Mutating a nanobody against a NifX-family protein

The target is a predicted Fe-Mo cluster-binding protein of the NifX family, from Gammaproteobacteria.

Target sequence: MKIAVTSQNRKTVTGHAGRCRRFWIYTVDGGEVADKTLLELSKEESFHDSDSNAPHPLDGVDVLLTGGMGPGLAQRMARKGTEAQVTSETDPDAAIKHYLDSRAG

Starting nanobody, numbered sequentially along the chain: QVQLVETGGGLVQPGGSLRLSCAASGFTFSLYHMGWARQVPGKGLEWVSYILTNGNANYQDSVKGRFTISRDNAKSTVYLQMNSLKPEDTAVYYCATWYWDASSGSLSYSWGQGTQVTVSS

Co-folded model of the target and the binder:
């Protein structure tokens, strides 16, 4: 399972997803984080600037966690089969842990 | 050498059906997303449908419910079943595959040569 977290400054969860270009990508195996890598989009590939009908570098990610998103992005994620959630956590690792804990319960 | 070869195009009446095939070689097919874009006369290239390695499919609004994309990893082939065809579906259809290019921050594409689909009375 792959989970993306918006993190423009690479340290905290970004409060908006649309113009965000940096994402921590967590690979989760057996309920545990197996890998964490940074994905940096070109400006043209941000959700705001990219064509919603075209393939996107984040296609195939199972979950998107962010501090905020508009209804257009939420609809885009639902259309592409990505679960999208707003998190109040400011630490990307904490956001992942909170998400995984909520699924286990 | 990545190669994508489209077949199955042709002339069909409105309301008819066609099935496009794209045979892929030169890469591990099951590890790559696959898709179809079309060049409509007088317009630019537009994405029609694509299918991810996990089988999840995406469709542009104008073809939802009429077109179905599928893949057969054993045959390294992606298909586009096109039903209820309309004159506006007339285009050259291109098969594509792509991968993430970290240096550009974008996707890098390989394209087929295209197959003509003509929907006309």

Every structure and every effect on binding described here is a computational prediction, not a measurement.

1. Problem: The binder's Gly105, in CDR3, hydrogen-bonds through its backbone to target Ser42, while its Tyr109 grazes target Pro55. What do G105V and Y109H do together? Solution: The variant is predicted to bind far more weakly, and no reliable bound structure emerges. A branched valine may crowd the close backbone approach that glycine allows, though either mutation could be responsible.

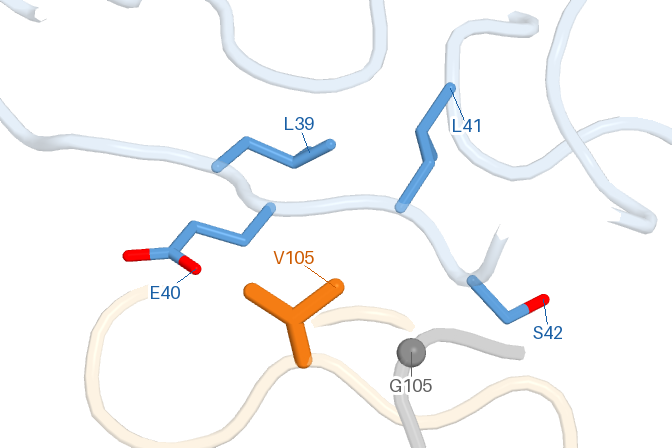
G105V overlaid on the earlier pose near target Leu39, Glu40, Leu41 and Ser42, with the old side chain gray, the new one orange and target residues blue. Throughout, dashed lines are the polar contacts of just the one model drawn; only those that persist from model to model count as bonds in the text.

2. Problem: In the binder's CDR2, Asn58 only brushes target Asn53, Arg79 and Lys80; in CDR3, Ser106 hydrogen-bonds to target Ser42. How do N58E and S106K fare? Solution: They bring a large predicted loss. Glu58 forms a salt bridge with Arg79 and packs against Lys80, but Lys106 finds no lasting partner, and binder Tyr59 loses its backbone bond to Arg79. The new charge pair apparently cannot cover the costs.

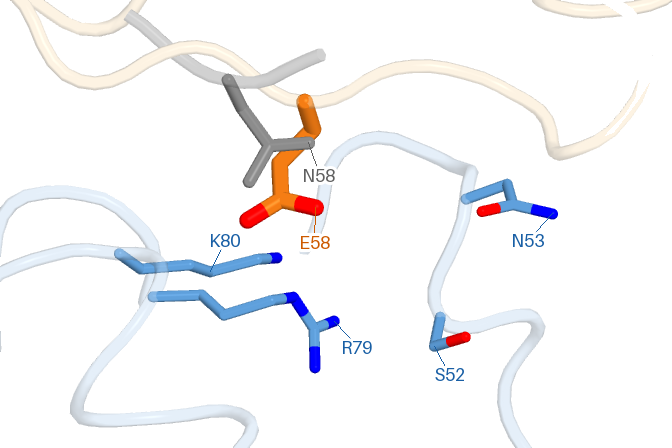
N58E beside target Ser52, Asn53, Arg79 and Lys80.

3. Problem: Binder Tyr50, in CDR2, rests on target Ala54 and Pro55 and hydrogen-bonds to target Asp59 and Lys80. What follows from Y50L with S106D, which replaces the serine bonded to target Ser42? Solution: Predicted binding is much weaker, and the placement becomes uncertain. Leucine has neither the ring nor the hydroxyl of tyrosine, and aspartate may be unwelcome near target Glu45.

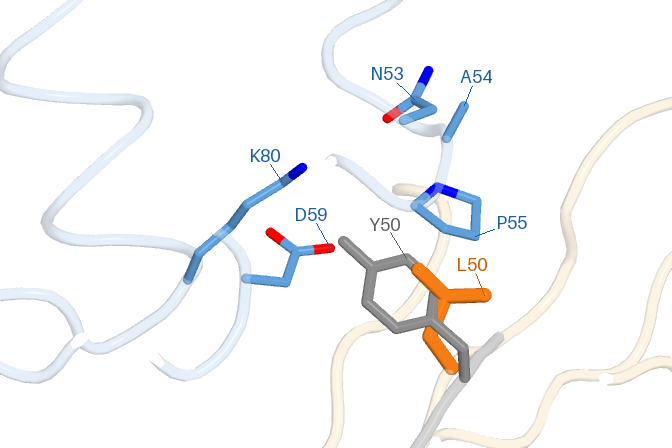
Y50L overlaid on the earlier pose near target Asn53, Ala54, Pro55, Asp59 and Lys80.

4. Problem: Binder Leu107, in CDR3, lies against target Pro55, His56 and Pro57. What does L107W alone do? Solution: It causes a large predicted loss, leaving no dependable model of the complex. The likely reason is shape: tryptophan keeps the hydrophobic character but may be too bulky for the space leucine fills.

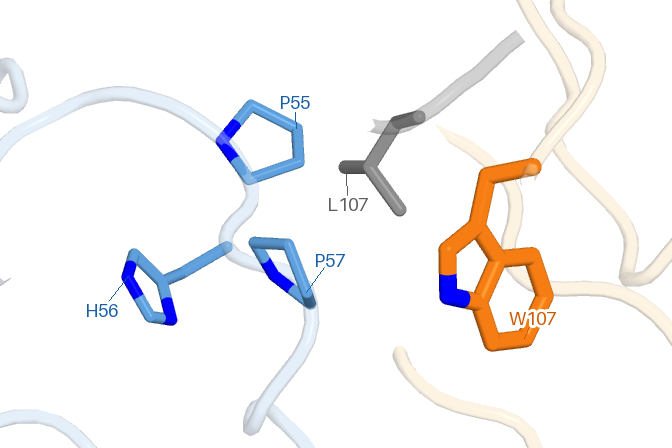
L107W overlaid on the earlier pose near target Pro55, His56 and Pro57.

5. Problem: Binder Tyr50 contacts target Ala54, Pro55, Asp59 and Lys80, and binder Gly105 pairs with target Ser42. What if Y50L and G105V are combined? Solution: This variant is predicted to bind far more weakly and cannot be placed with confidence. Two separate attachment points are probably disturbed, but their contributions cannot be told apart.

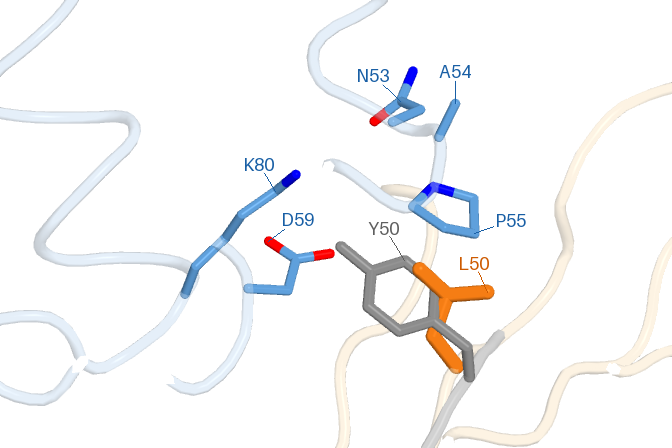
Y50L superimposed on the earlier pose, with target Asn53, Ala54, Pro55, Asp59 and Lys80.

6. Problem: Binder Asn58 sits just within reach of target Asn53, Arg79 and Lys80. What is the effect of N58Y? Solution: The nanobody is predicted to bind more tightly, and this variant becomes the current lead. Tyr58 packs against Asn53 and Arg79 and hydrogen-bonds to Asn53. Binder His33 and Tyr50 also gain bonds to the backbones of target Asp59 and Asn53, respectively. The ring seems to fill space that asparagine leaves open.

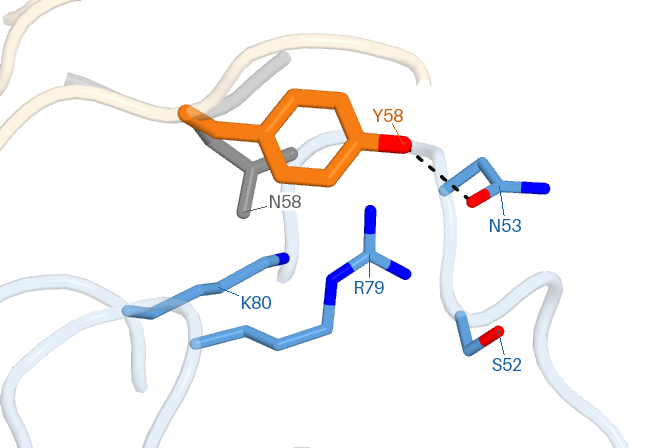
N58Y among target Ser52, Asn53, Arg79 and Lys80.

7. Problem: In the current lead, binder Ser104 skims target Ser42, and binder Ser106 rests against target Glu45. How do S104N and S106E change things? Solution: The result is a large predicted loss. Asn104 holds no steady contact, Glu106 hardly reaches Glu45, and binder Tyr59 loses its bond to target Arg79. Repulsion between the two glutamates is a plausible contributor.

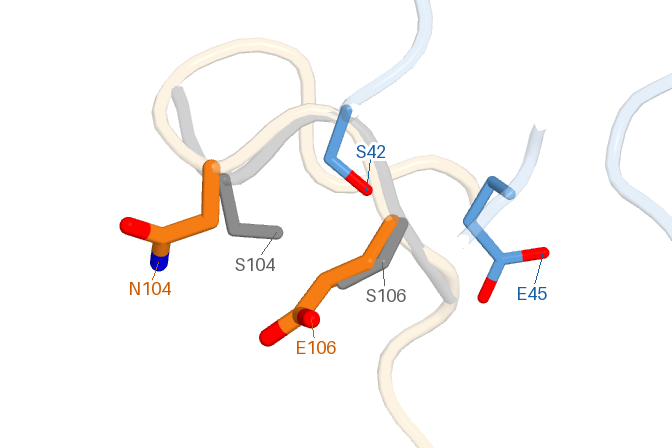
S106E and S104N near target Ser42 and Glu45.

8. Problem: Binder Asn56, in CDR2, hydrogen-bonds to the backbone of target Lys80. What happens with N56V? Solution: Predicted binding is essentially unchanged, so the current lead stays. Val56 packs against Lys80 instead, while binder Tyr59 loses its bond to target Arg79. Lysine has a long hydrocarbon stem, and nonpolar contact with it may roughly offset the missing bonds.

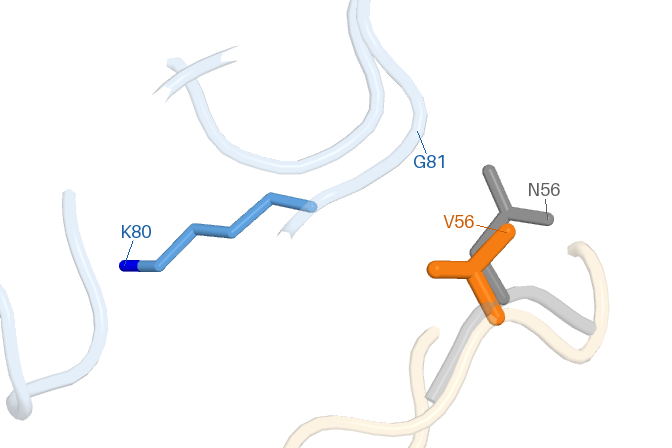
N56V next to target Lys80 and Gly81.

9. Problem: Binder Leu107 covers target Pro55, His56 and Pro57, and binder Tyr109 lies at the edge of Pro55. What comes of L107A with Y109K? Solution: The pair is predicted to bind much more weakly. Neither new residue keeps a stable contact, and the nanobody shifts, bringing its Tyr50 and Tyr58 against target Asp59. Alanine is probably too short to replace leucine's packing, although the lysine may also matter.

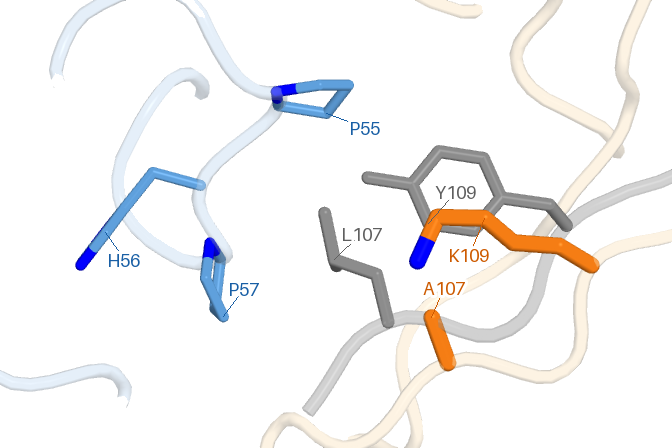
L107A and Y109K with target Pro55, His56 and Pro57.

10. Problem: Binder His33, in CDR1, hydrogen-bonds to the backbone of target Asp59, and binder Tyr109 has only a glancing contact with target Pro55. What about H33L with Y109F? Solution: A large predicted loss follows, with no trustworthy pose. Leucine's side chain cannot make histidine's bond, which offers one explanation; losing the hydroxyl of Tyr109 could be another.

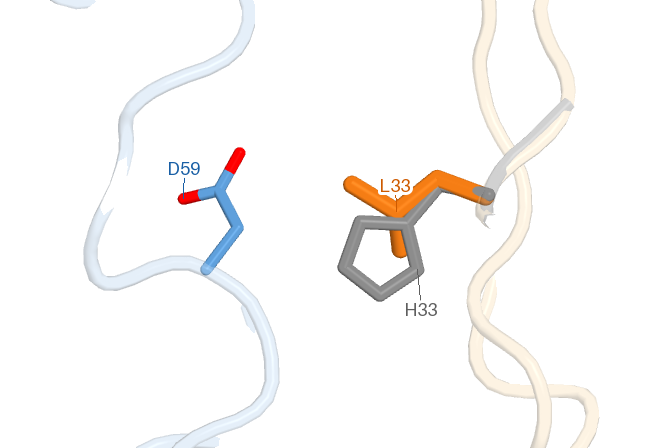
H33L overlaid on the earlier pose beside target Asp59.

11. Problem: Two binder residues bond through their backbones, Tyr59 to target Arg79 and Gly105 to target Ser42. How do they respond to Y59D and G105Q? Solution: Predicted binding is far weaker. Both sets of bonds vanish: the new aspartate scarcely meets Arg79, and Gln105 only brushes target Glu40 and Glu45. New bonds elsewhere in CDR2 do not compensate. Backbone contacts can depend on side chains, here perhaps because glutamine lacks room where glycine fits.

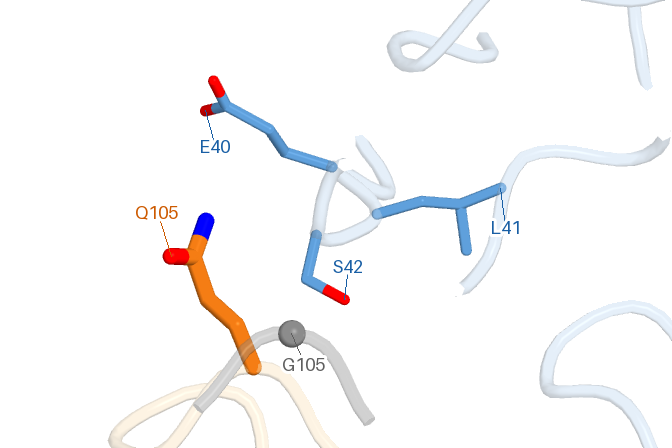
G105Q near target Glu40, Leu41 and Ser42.

12. Problem: Binder Tyr58 lies against target Asn53 and Arg79 and bonds to Asn53, while binder Tyr109 grazes target Pro55. What do Y58H and Y109F yield? Solution: They yield a large predicted loss and an uncertain placement. The smaller, more polar histidine may cover this patch less well. However, Y109F also features in the loss at step 10, so it remains a suspect.

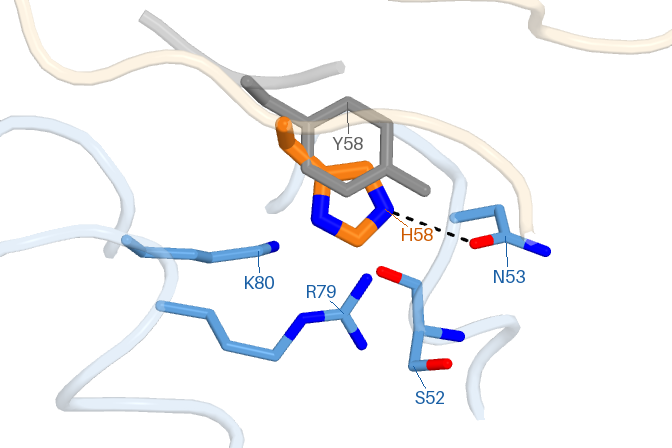
Y58H with target Ser52, Asn53, Arg79 and Lys80.

13. Problem: Binder Tyr50 packs and bonds around target Asn53, Ala54, Pro55 and Lys80. Binder Trp100, in CDR3, spans target Leu39, Glu40, Leu41 and Pro57. What is the outcome of Y50L with W100Y? Solution: The variant is predicted to bind far more weakly, without a convincing bound structure. Y50L has also accompanied losses with other partners, so this says little about tyrosine at position 100.

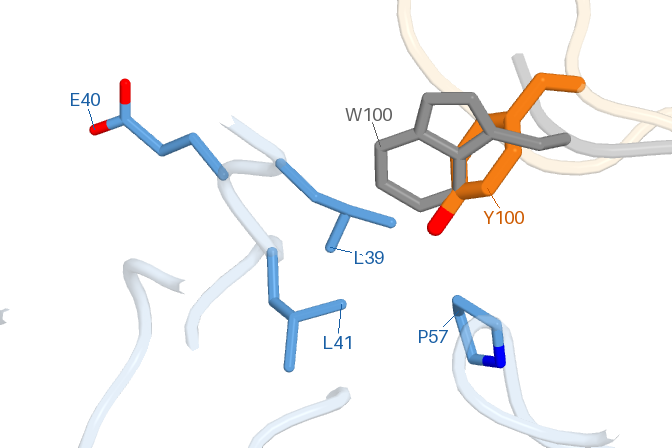
W100Y overlaid on the earlier pose near target Leu39, Glu40, Leu41 and Pro57.

14. Problem: Binder Asn56 bonds to the backbone of target Lys80, and binder Trp100 covers target Leu39, Glu40, Leu41 and Pro57. What results from N56V with W100F? Solution: This is a predicted gain, and both mutations join N58Y in the current lead. Val56 packs against Lys80; Phe100 keeps Leu39, Leu41 and Pro57 but leaves Glu40. Binder Ser106 bonds to target Ser42 again, while binder Tyr59 and Asp61 lose their links to target Arg79. Since N56V alone is neutral, the gain points to W100F or the combination. The smaller, wholly nonpolar ring may suit this hydrophobic patch better.

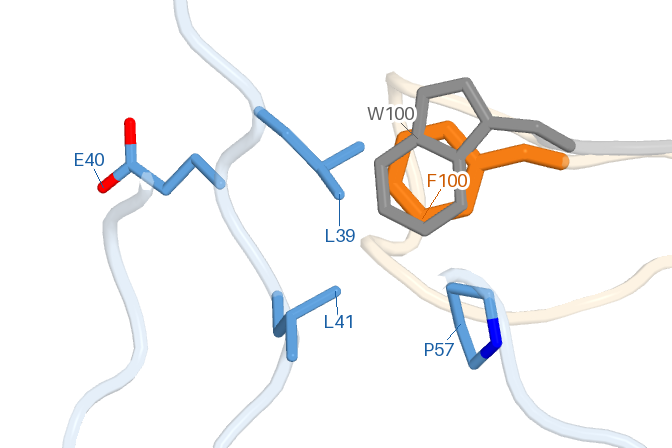
W100F against target Leu39, Glu40, Leu41 and Pro57.

15. Problem: Binder Leu52, in CDR2, leans on target Asp59, and binder Gly105 makes its backbone bonds to target Ser42. What do L52P and G105A do? Solution: Together they are predicted to bind much more weakly. Yet Pro52 still touches Asp59, and Ala105 keeps the backbone bonds while packing on target Leu41 and Ser42. Binder Ser106 loses its bond to Ser42, but the contacts hardly explain so large a loss. Backbone strain from either mutation is possible.

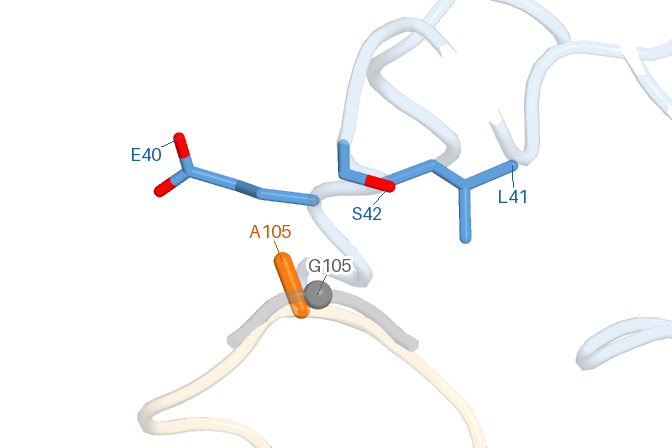
G105A beside target Glu40, Leu41 and Ser42.

16. Problem: Binder His33 bonds to the backbone of target Asp59, while binder Tyr50 bonds to target Ala54 and Lys80 and packs on both and on Pro55. How does H33S with Y50F fare? Solution: The predicted loss is large, and the pose is unreliable. Serine may be too short to reach Asp59, and phenylalanine keeps the ring but lacks the hydroxyl. Either or both of these polar contacts probably matter.

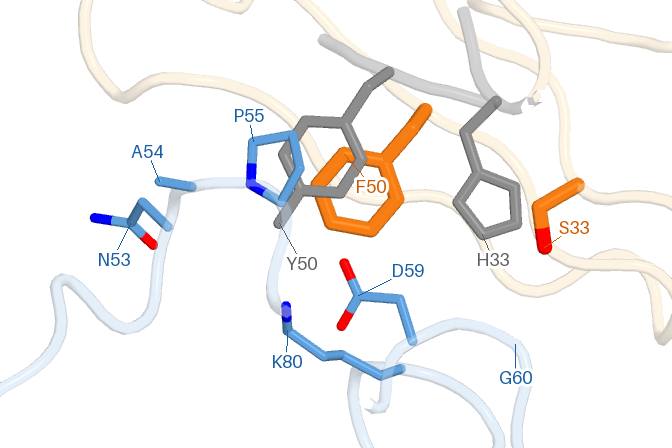
Y50F and H33S with target Asn53, Ala54, Pro55, Asp59, Gly60 and Lys80.

17. Problem: Binder Leu52 rests on target Asp59, and binder Leu107 on target Pro55, His56 and Pro57. What follows L52G with L107I? Solution: Predicted binding is far weaker, with no well-defined complex. Glycine removes a packing side chain and may loosen CDR2. Isoleucine matches leucine's size but branches closer to the backbone, so it may fit differently.

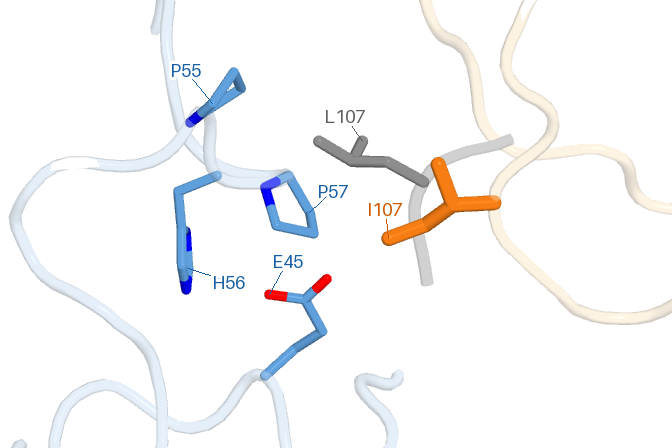
L107I overlaid on the earlier pose near target Glu45, Pro55, His56 and Pro57.

18. Problem: Binder Leu31, in CDR1, has no consistent target contact, while binder Tyr58 now packs and hydrogen-bonds with both target Asn53 and Arg79. What do L31N and Y58I bring? Solution: The nanobody is predicted to bind more tightly, and both mutations enter the current lead. Asn31 also stays clear of the target. Ile58 trades tyrosine's contacts for packing against target Lys80, and binder Phe100 lets go of target Leu41. Nonpolar cover for the lysine stem may help, but the contacts do not clearly explain the gain, and neither mutation is tested alone.

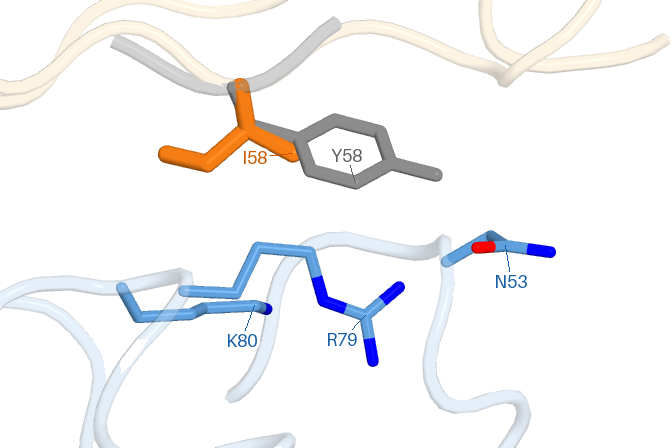
Y58I near target Asn53, Arg79 and Lys80.

The best design overall carries L31N, N56V, N58I and W100F. It is predicted to bind far more tightly than the starting nanobody, with a confidently modelled interface.

Final sequence: QVQLVETGGGLVQPGGSLRLSCAASGFTFSNYHMGWARQVPGKGLEWVSYILTNGVAIYQDSVKGRFTISRDNAKSTVYLQMNSLKPEDTAVYYCATWYFDASSGSLSYSWGQGTQVTVSS

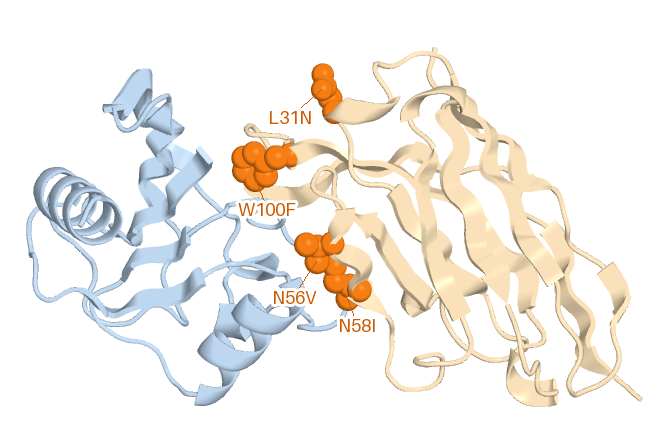
The whole final complex, with the target pale blue, the binder pale orange and the side chains that differ from the start as orange spheres.

What, then, does this target want? The predictions favor well-fitted hydrophobic cover for its loop from Ala54 to Pro57, supplied by binder Trp47, Tyr50, Trp98, Phe100 and Leu107, although the two tryptophans are never varied. Position 107 does best with leucine, and position 100 with phenylalanine, which also reaches target Leu39. Around target Lys80, nonpolar side chains are compatible with tighter predicted binding: valine at binder position 56 and isoleucine at 58, where tyrosine also improves on asparagine.

The predictions also favor keeping the binder's polar anchors: Tyr50 with its hydroxyl, His33 bonded to target Asp59 with Leu52 packed alongside, and the small Gly105 and Ser106 at target Ser42. The clearest thing to avoid is tryptophan at 107. Side chains at 105, charges at 106 and replacements at 33, 50, 52 or 109 all accompany large predicted losses too, but only in paired mutations, so each of those warnings is less certain.